The target is the transcription termination/antitermination protein NusG, from the Terrabacteria group.

Target sequence: MKRWYIVTTYSGYENSVKQDLERRRESMNMTDLIYQVLVPEEIKEVVDKKGKKKEKVEKLFPGYVFVEMEVEDEMDEDAWFMVRNTPKVTGFLGSSGGGTKPVAVPKDEMDAILEKLGMIQKPVFDIYVGDKIEVAEGSFKGTIGEVSAVNQEKEVVTILIEIFGRMTPMEFPFNQVKKL

Starting binder: MDRSDRDEIRELAELIIERNADEEELFELAEERGVRNVYVIMALDRLLEYVRARRDDEDFREEVMERMRLIARNGDDEDQEELRVVLDILREYR

Structure prediction before any mutation:
């Protein structure tokens, strides 16, 4: 499975480390072990001393390079060694000494970073008030109701369900309903 | 985040300052205690760099604090509050 790790370096060397990792990945035939190498950056509009607007590239995490790697149970030793011995690399975050297992970036934290960079997008929930939906999971599976409210922040939809002759609003997570 | 998570972060940061903790032991302990927030891990890494490099150097201390603040701006409110625990300990350390 693919996991993200953070490689530490000296501030200012992030892009050269990225380039070296990408080159070594190719020259050492590790394209099935090392995938993306990312130096998170954003472009900011700044105003110089003369009041002129210009763009400045700012690194989000100075001194850190993100590396996506193939890992089954543990990191491949040759891939680990190649990364660790790349010039200006000081180690893996949380395990620079070697011999200990590097700490993977939790998926939800990495997804938030990738989303901020525009590399992934949040799923679009395309259900609106008035739509007919079916509950796809849980105790009410197969029940059909009309959407009365959608809460995008909490990712829940409210539908009207008939219970004992009364229309009763009930909330369901987006992932437990489907549009008819 | 509840108080127990902040207490764990505080204990890890104090371990760095008081004992010159071994990096591998520190981050193994962080994982065992469930401290996995990448912003906190980066802040602890910066704190360790400060303590190991030159803890009497006020200019370097300020540089490390600024790097922590820069990292914090990229996190959500909870990430920033957790990282602030590490930053506060560095501010108190003389």
């Amino acid at each position: 499975m693919k996991r993200w790790y953070i490689v530490t370096t000296y501030s200012g060397y992030e892009n050269s480390v990225k380039q070296d990792l990408e080159r070594r990945r190719e020259s050492m035939n590790m394209t099935d072990l090392i995938y993306q190498v990312l130096v998170p950056e954003e472009i900011k509009e700044v105003v110089d001393k003369k009041g002129k607007k210009k763009e400045k590239v700012e690194k989000l995490f100075p001194g850190y390079v993100f590396v996506e790697m193939e890992v089954e149970d543990e990191m491949d030793e040759d891939a680990w060694f190649m990364v660790r011995n790349t010039p200006k690399v000081t180690g893996f975050l949380g395990s620079s000494g070697g011999g200990t297992k590097p700490v993977a970036v939790p998926k939800d934290e990495m997804d938030a970073i990738l989303e901020k960079l525009g590399m992934i997008q949040k799923p679009v929930f395309d259900i609106y008030v008035g739509d007919k939906i079916e509950v796809a999971e849980g105790s009410f599976k197969g029940t059909i109701g009309e959407v009365s409210a959608v809460n995008q922040e909490k990712e829940v939809v409210t539908i009207l369900i008939e219970i004992f002759g009364r229309m009763t609003p009930m909330e369901f997570p987006f992932n437990q309903v489907k549009k008819l | 985040m509840d108080r127990s998570d902040r207490d764990e972060i505080r204990e890890l940061a104090e371990l760095i300052i008081e004992r010159n903790a071994d990096e591998e032991e520190l981050f193994e302990l962080a994982e065992e205690r469930g401290v996995r927030n990448v912003y906190v891990i980066m802040a602890l890494d910066r704190l360790l760099e400060y303590v190991r490099a030159r803890r009497d150097d006020e200019d370097f201390r300020e540089e490390v604090m600024e790097r922590m603040r820069l990292i914090a701006r990229n996190g959500d409110d909870e990430d920033q509050e957790e990282l602030r625990v590490v930053l506060d300990i560095l501010r108190e350390y003389r």

All structures and binding effects described here are computed predictions, not measurements.

The first variant, M42L, replaces a methionine in the binder's third helix that packs against the target's Phe61, Tyr64 and Phe66 and makes a backbone hydrogen bond to Tyr64. Compared with the starting design, it is predicted to reduce affinity sharply, and no reliable complex emerges. Leucine is also hydrophobic, so shape is the likelier problem: its forked tip may fit poorly among these rings. The starting design remains the current lead.

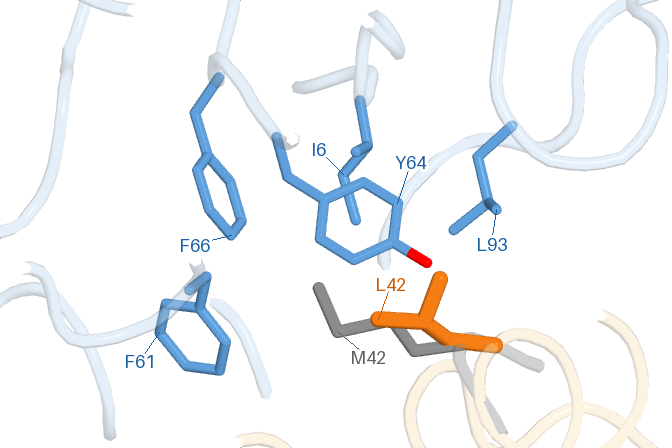
M42L near the target's Phe61, Tyr64 and Phe66, with the old side chain gray, the new one orange and target residues blue. Each close-up shows one of several predicted models, with close polar atoms joined by dashes; the text follows the consensus of the predictions, so the two can differ.

E23R/M42D/D45Y/N74E changes Met42 along with Glu23, which rests on the target's Ser96; Asp45, which hydrogen-bonds to its Tyr64; and Asn74, which bonds to its Leu60 backbone and Lys116. In silico, affinity falls far below the current lead's, with no dependable binding arrangement. A charge among aromatic rings could be costly, though any of the changes may be responsible.

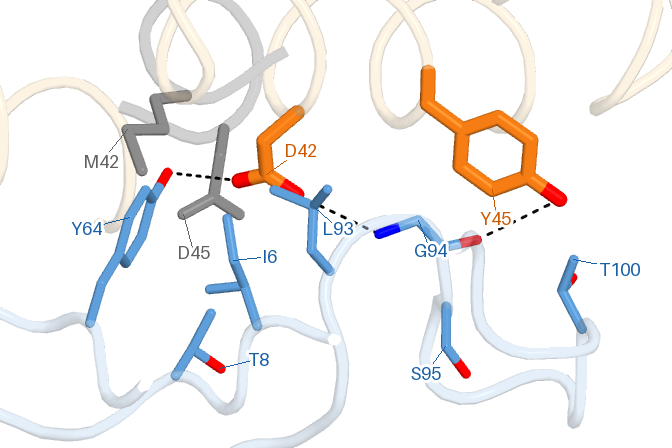
M42D and D45Y near the target's Ile6, Tyr64 and Leu93.

In F27L/E28F/N37P/V38A, the binder gives up Phe27, which lies against the target's Gly94, and Val38, which packs and backbone-bonds with its Glu109. The replaced Glu28 and Asn37 only graze the target. Predicted binding deteriorates greatly, and the model finds no convincing placement. Shrinking two hydrophobic side chains may leave gaps, but their effects cannot be separated from the rest.

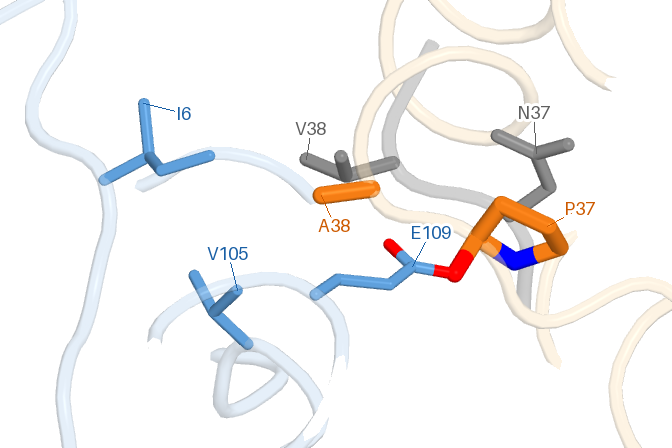
V38A and N37P near the target's Ile6, Val105 and Glu109.

The binder is next altered by R46M, replacing a third-helix arginine that hydrogen-bonds to the target's Tyr64. Its modelled grip tightens greatly. Met46 packs on that tyrosine, probably covering the ring without the cost of shielding a charge from water. Elsewhere, the binder's Arg36 gains contacts with the target's Pro106 and Asp108, and its Val38 reaches Ile113, while its Asn74 lets go of Lys116. This variant becomes the current lead.

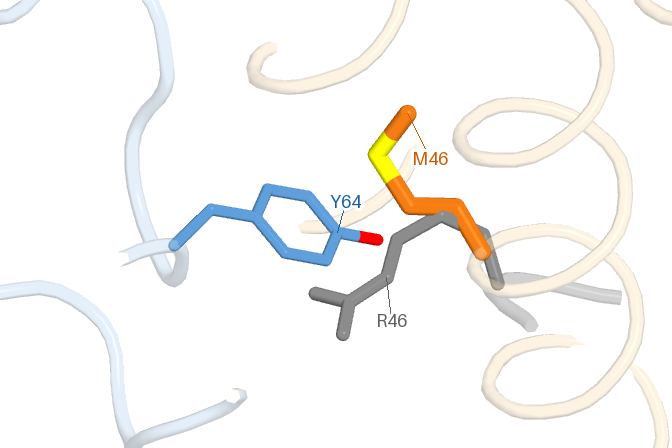
R46M beside the target's Tyr64.

D45Y/E63Q/N74H/D79N removes the binder's Asp45, bonded to the target's Tyr64; Glu63, brushing Ser11; Asn74, against Leu60 and Phe61; and Asp79, now salt-bridged to Lys116. In this model, the variant appears much worse at binding than the current lead, and its position is uncertain. Tyrosine may be too bulky at position 45, although it never appears alone.

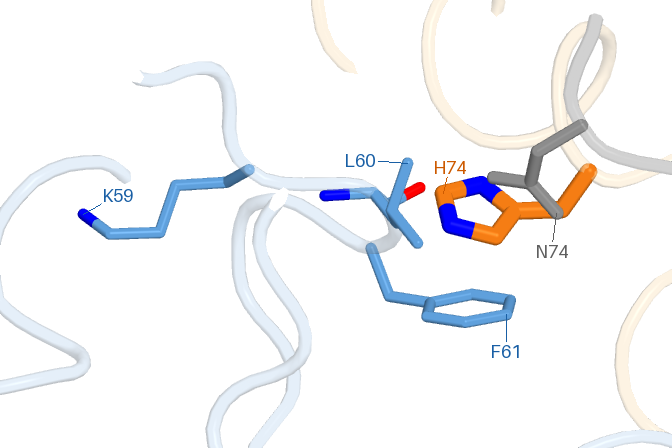
N74H near the target's Lys59, Leu60 and Phe61.

F27H/R67F/L70N/D76E alters the binder's Phe27, over the target's Gly94, and Asp76, at the fringe of Lys116. It also replaces fourth-helix Arg67 and Leu70, which both pack on the target's Pro62, the arginine bonding to its backbone too. Compared with the current lead, it is predicted to weaken binding severely, leaving no credible complex. Disrupted contact around the proline is one possible cause.

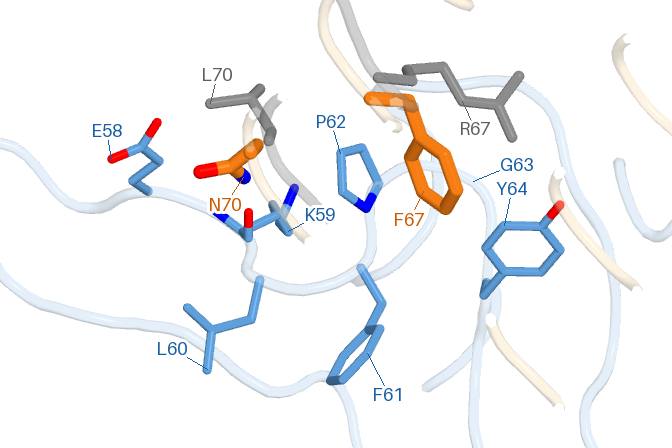
R67F and L70N near the target's Phe61, Pro62 and Gly63.

Y39K/I41Y/M42G/D79N changes the binder's Tyr39, on the target's Phe61; Ile41, on Leu93; Met42, on Ile6, Phe61 and Tyr64; and Asp79, paired with Lys116. Computed affinity declines steeply relative to the current lead, and no trustworthy fit is found. Together the changes probably dismantle the third helix's hydrophobic face, and glycine may also destabilize the helix.

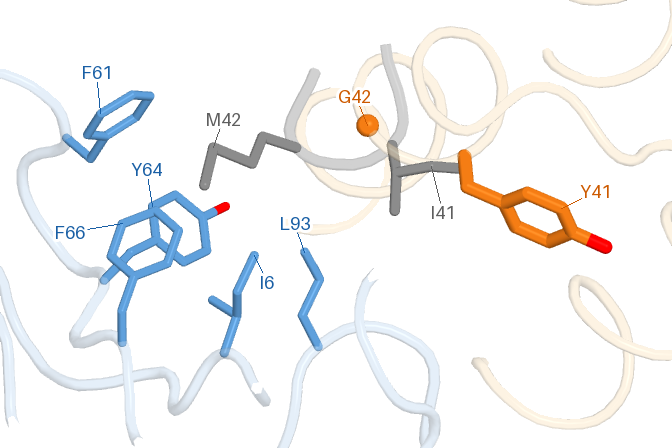
M42G and I41Y near the target's Phe61, Tyr64 and Leu93.

With E24I, the binder's second helix trades a glutamate resting on the target's Ser96 for isoleucine. Relative to the current lead, predicted binding worsens. Ile24 makes no lasting contact. The binder's Glu25 and Phe27 gain interactions, but its Val38 and Met42 lose their backbone hydrogen bonds to the target. A nonpolar side chain may suit this polar loop poorly, shifting the whole binder.

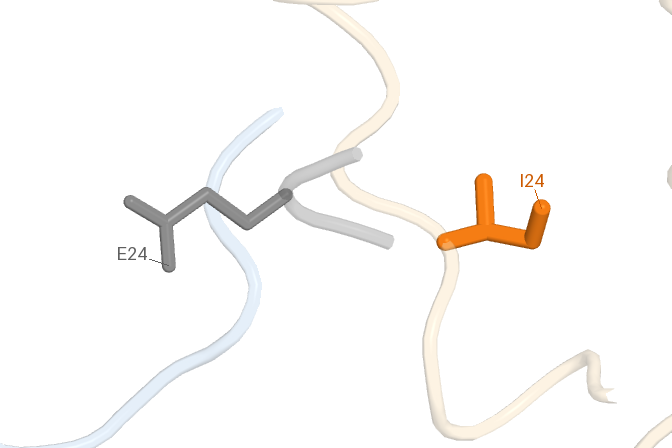
E24I, with no target residue close enough to be drawn.

F27L now appears alone, replacing the binder's aromatic ring over the target's Gly94. The modelled grip is looser than the current lead's. Leu27 still touches Gly94 and adds Val103, and the binder's Glu23 and Glu24 gain contacts, so the contacts do not explain the decline. Perhaps a flat ring covers the exposed glycine backbone better.

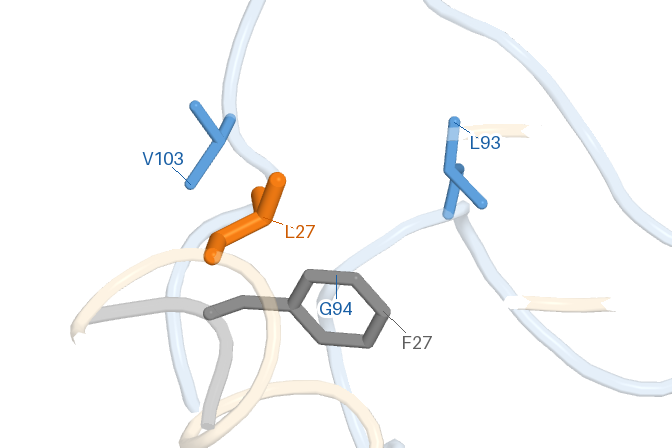
F27L near the target's Leu93, Gly94 and Val103.

E24D/V38T/D45Q/L70M changes the binder's Glu24, on the target's Ser96; Val38, on Glu109 and Ile113; Asp45, on Tyr64 and Leu93; and Leu70, on Pro62. In this model, binding appears about level with the current lead, which is retained. Asp24 bonds to the target's Gly97 backbone, Thr38 adds a hydrogen bond to Glu109, Gln45 keeps the bond to Tyr64, and Met70 still covers Pro62. These polar gains may offset reduced packing at positions 38 and 45 and the lost salt bridges of the binder's Arg36 and Asp79.

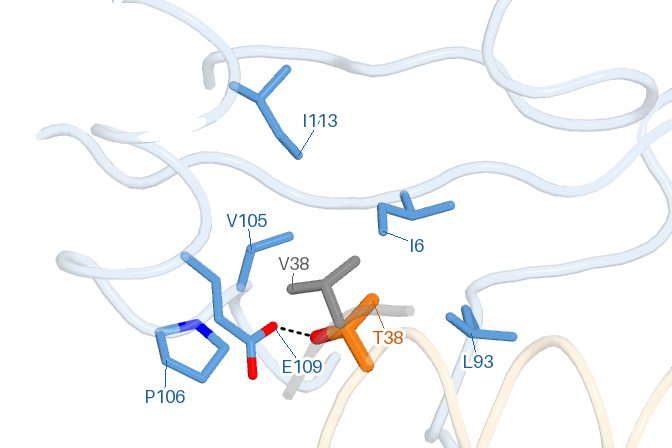
V38T near the target's Val105, Glu109 and Ile113.

V38R/E63R/L70V/R73K again replaces the binder's Val38 and Leu70, along with Glu63, skimming the target's Ser11, and Arg73, salt-bridged to its Glu58 but close to its Lys44. The variant is predicted to have much lower affinity than the current lead and has no well-defined bound position. Arginine may be too large for the space at position 38, though that change is not isolated.

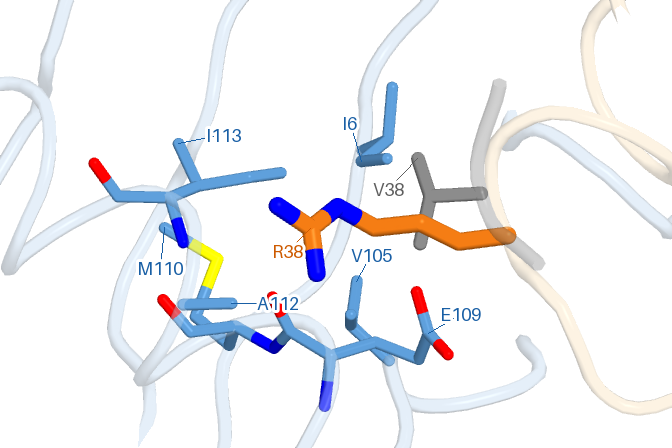
V38R near the target's Ile6, Glu109 and Ile113.

R67D on its own replaces the binder arginine that packs on the target's Pro62 and hydrogen-bonds to its backbone. In silico, affinity drops far below the current lead's, and the complex becomes unreliable. Aspartate is short and cannot donate a hydrogen bond to a backbone carbonyl, so it probably sacrifices both roles.

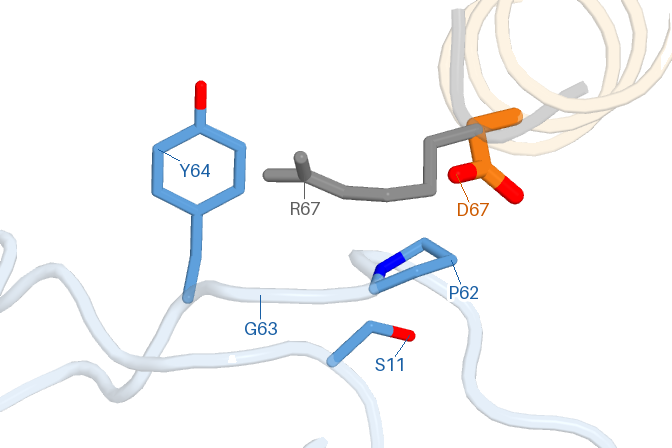
R67D near the target's Pro62, Gly63 and Tyr64.

E24K/I71E/R73L/D79G removes the binder's Glu24 from the target's Ser96 and its Ile71 from Phe61, Pro62 and Tyr64. It also takes away Arg73 and Asp79, the salt-bridge partners of the target's Glu58 and Lys116. Predicted binding deteriorates markedly against the current lead, with no persuasive docking. A glutamate pressed against nonpolar rings is one suspect among several.

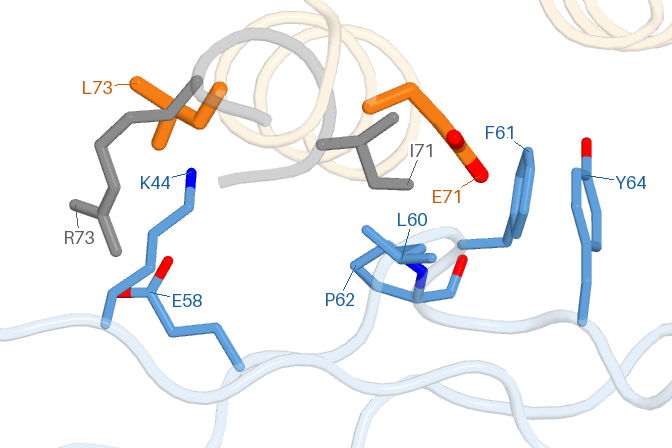
I71E and R73L near the target's Glu58, Phe61 and Pro62.

R36M alters a binder loop residue that packs on the target's Pro106 and pairs with its Asp108. The modelled grip stays about as it was, and the current lead stands. Met36 only skims the target's Val103, Pro106 and Glu109. The lost salt bridge seems dispensable, perhaps because water competes for charges at the rim of an interface.

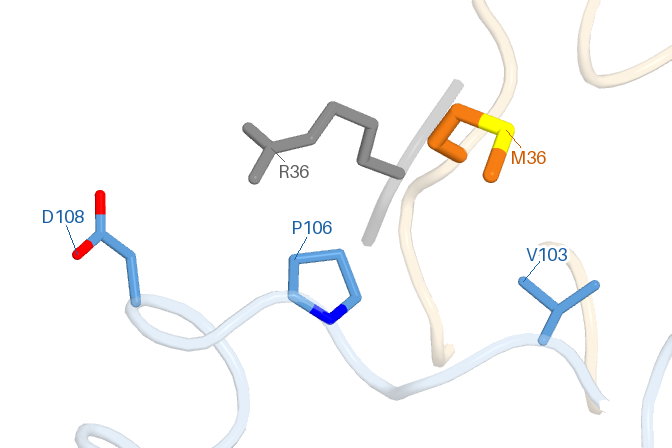
R36M near the target's Val103, Pro106 and Asp108.

E24V returns to the binder glutamate beside the target's Ser96. In this model, it appears to leave the binder weaker than the current lead. Val24 hardly reaches the serine, and despite some gains elsewhere, the binder's Arg67 and Ile71 stop packing on the target's Pro62. As with isoleucine, a nonpolar residue here seems to disturb distant contacts.

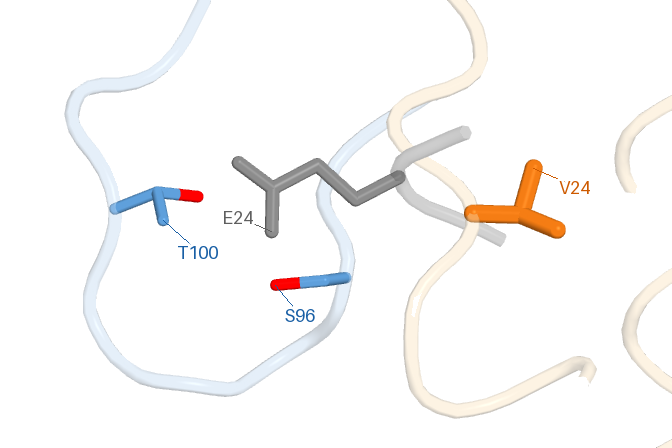
E24V near the target's Ser96 and Thr100.

E24M puts a longer, unbranched side chain in place of that same glutamate on the target's Ser96. Compared with the current lead, it is predicted to reduce affinity. Met24 makes only glancing contact, and the binder again loses Val38's backbone bond to the target's Glu109 and Arg67's packing on Pro62. Methionine suits helices well, so the fault shared with isoleucine and valine is more likely lost polarity or charge than branching.

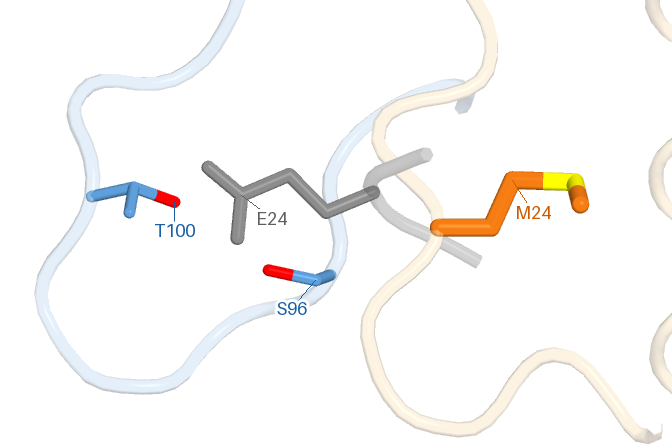
E24M near the target's Ser96 and Thr100.

M42V/E62A/I71T/N74H changes the binder's Met42 and Ile71, both packed on the target's Phe61 and Tyr64; Asn74, bonded to the Leu60 backbone; and Glu62, which has no persistent contact. In silico, affinity improves over the current lead, and all these changes are carried forward. Val42 keeps both aromatic contacts, while Thr71 packs on Phe61 and bonds to the Leu60 backbone. His74 packs on Leu60 and hydrogen-bonds to the target's Glu42, and Ala62 stays clear of the target.

Threonine taking over the backbone bond while histidine finds a new partner may explain the gain, but no single change can be credited. N74H also appeared in a much weaker predicted binder, so its value may depend on the accompanying changes.

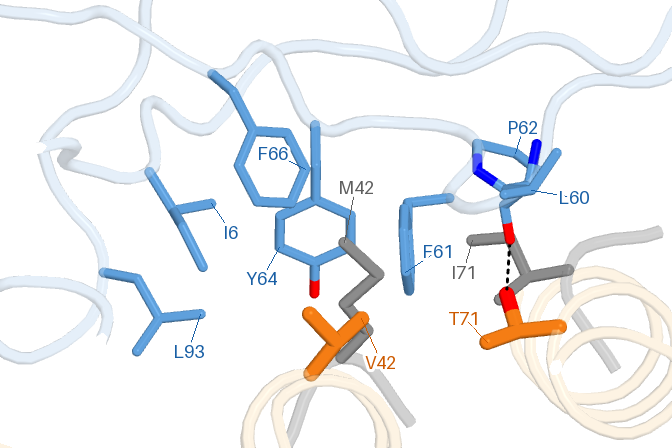
M42V and I71T near the target's Leu60, Phe61 and Tyr64.

This variant is the best overall. It carries M42V/R46M/E62A/I71T/N74H, has a confidently modelled interface, and is predicted to bind far better than the starting design.

Final binder: MDRSDRDEIRELAELIIERNADEEELFELAEERGVRNVYVIVALDMLLEYVRARRDDEDFRAEVMERMRLTARHGDDEDQEELRVVLDILREYR

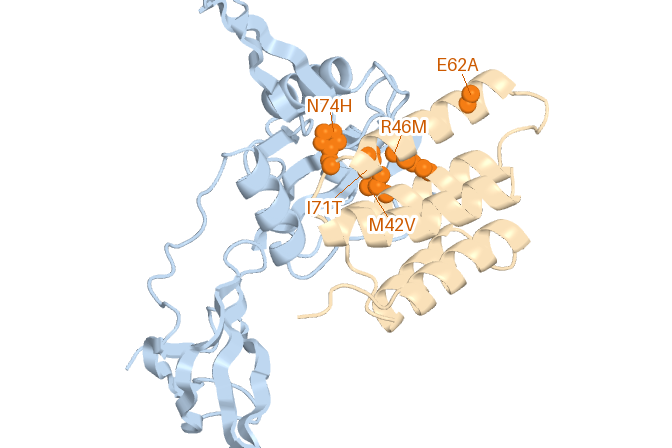
The final complex, with the target pale blue, the binder pale orange and side chains that differ from the start as orange spheres.

The predictions favor a hydrophobic third helix laid across the target's Phe61, Tyr64, Phe66 and Leu93, using binder positions 38, 39, 41, 42 and 46. Methionine in place of arginine at 46 is the clearest single gain. Shape appears to matter at 42, where methionine or, in combination, valine is accommodated but leucine is not. Position 45 keeps a hydrogen bond to the target's Tyr64 with either aspartate or glutamine.

Around the target's Leu60 and Pro62, the models favor the binder's Arg67 for reach and hydrogen bonding, a nonpolar residue at 70, and Thr71 together with His74. Along the loop from the target's Gly94 to Ser96, they prefer phenylalanine to leucine at binder position 27 and an acidic residue at 24, while the salt bridge from position 36 appears optional. They argue against nonpolar residues at 24 and aspartate at 67 and, less certainly, against placing charges or much larger side chains in the hydrophobic center.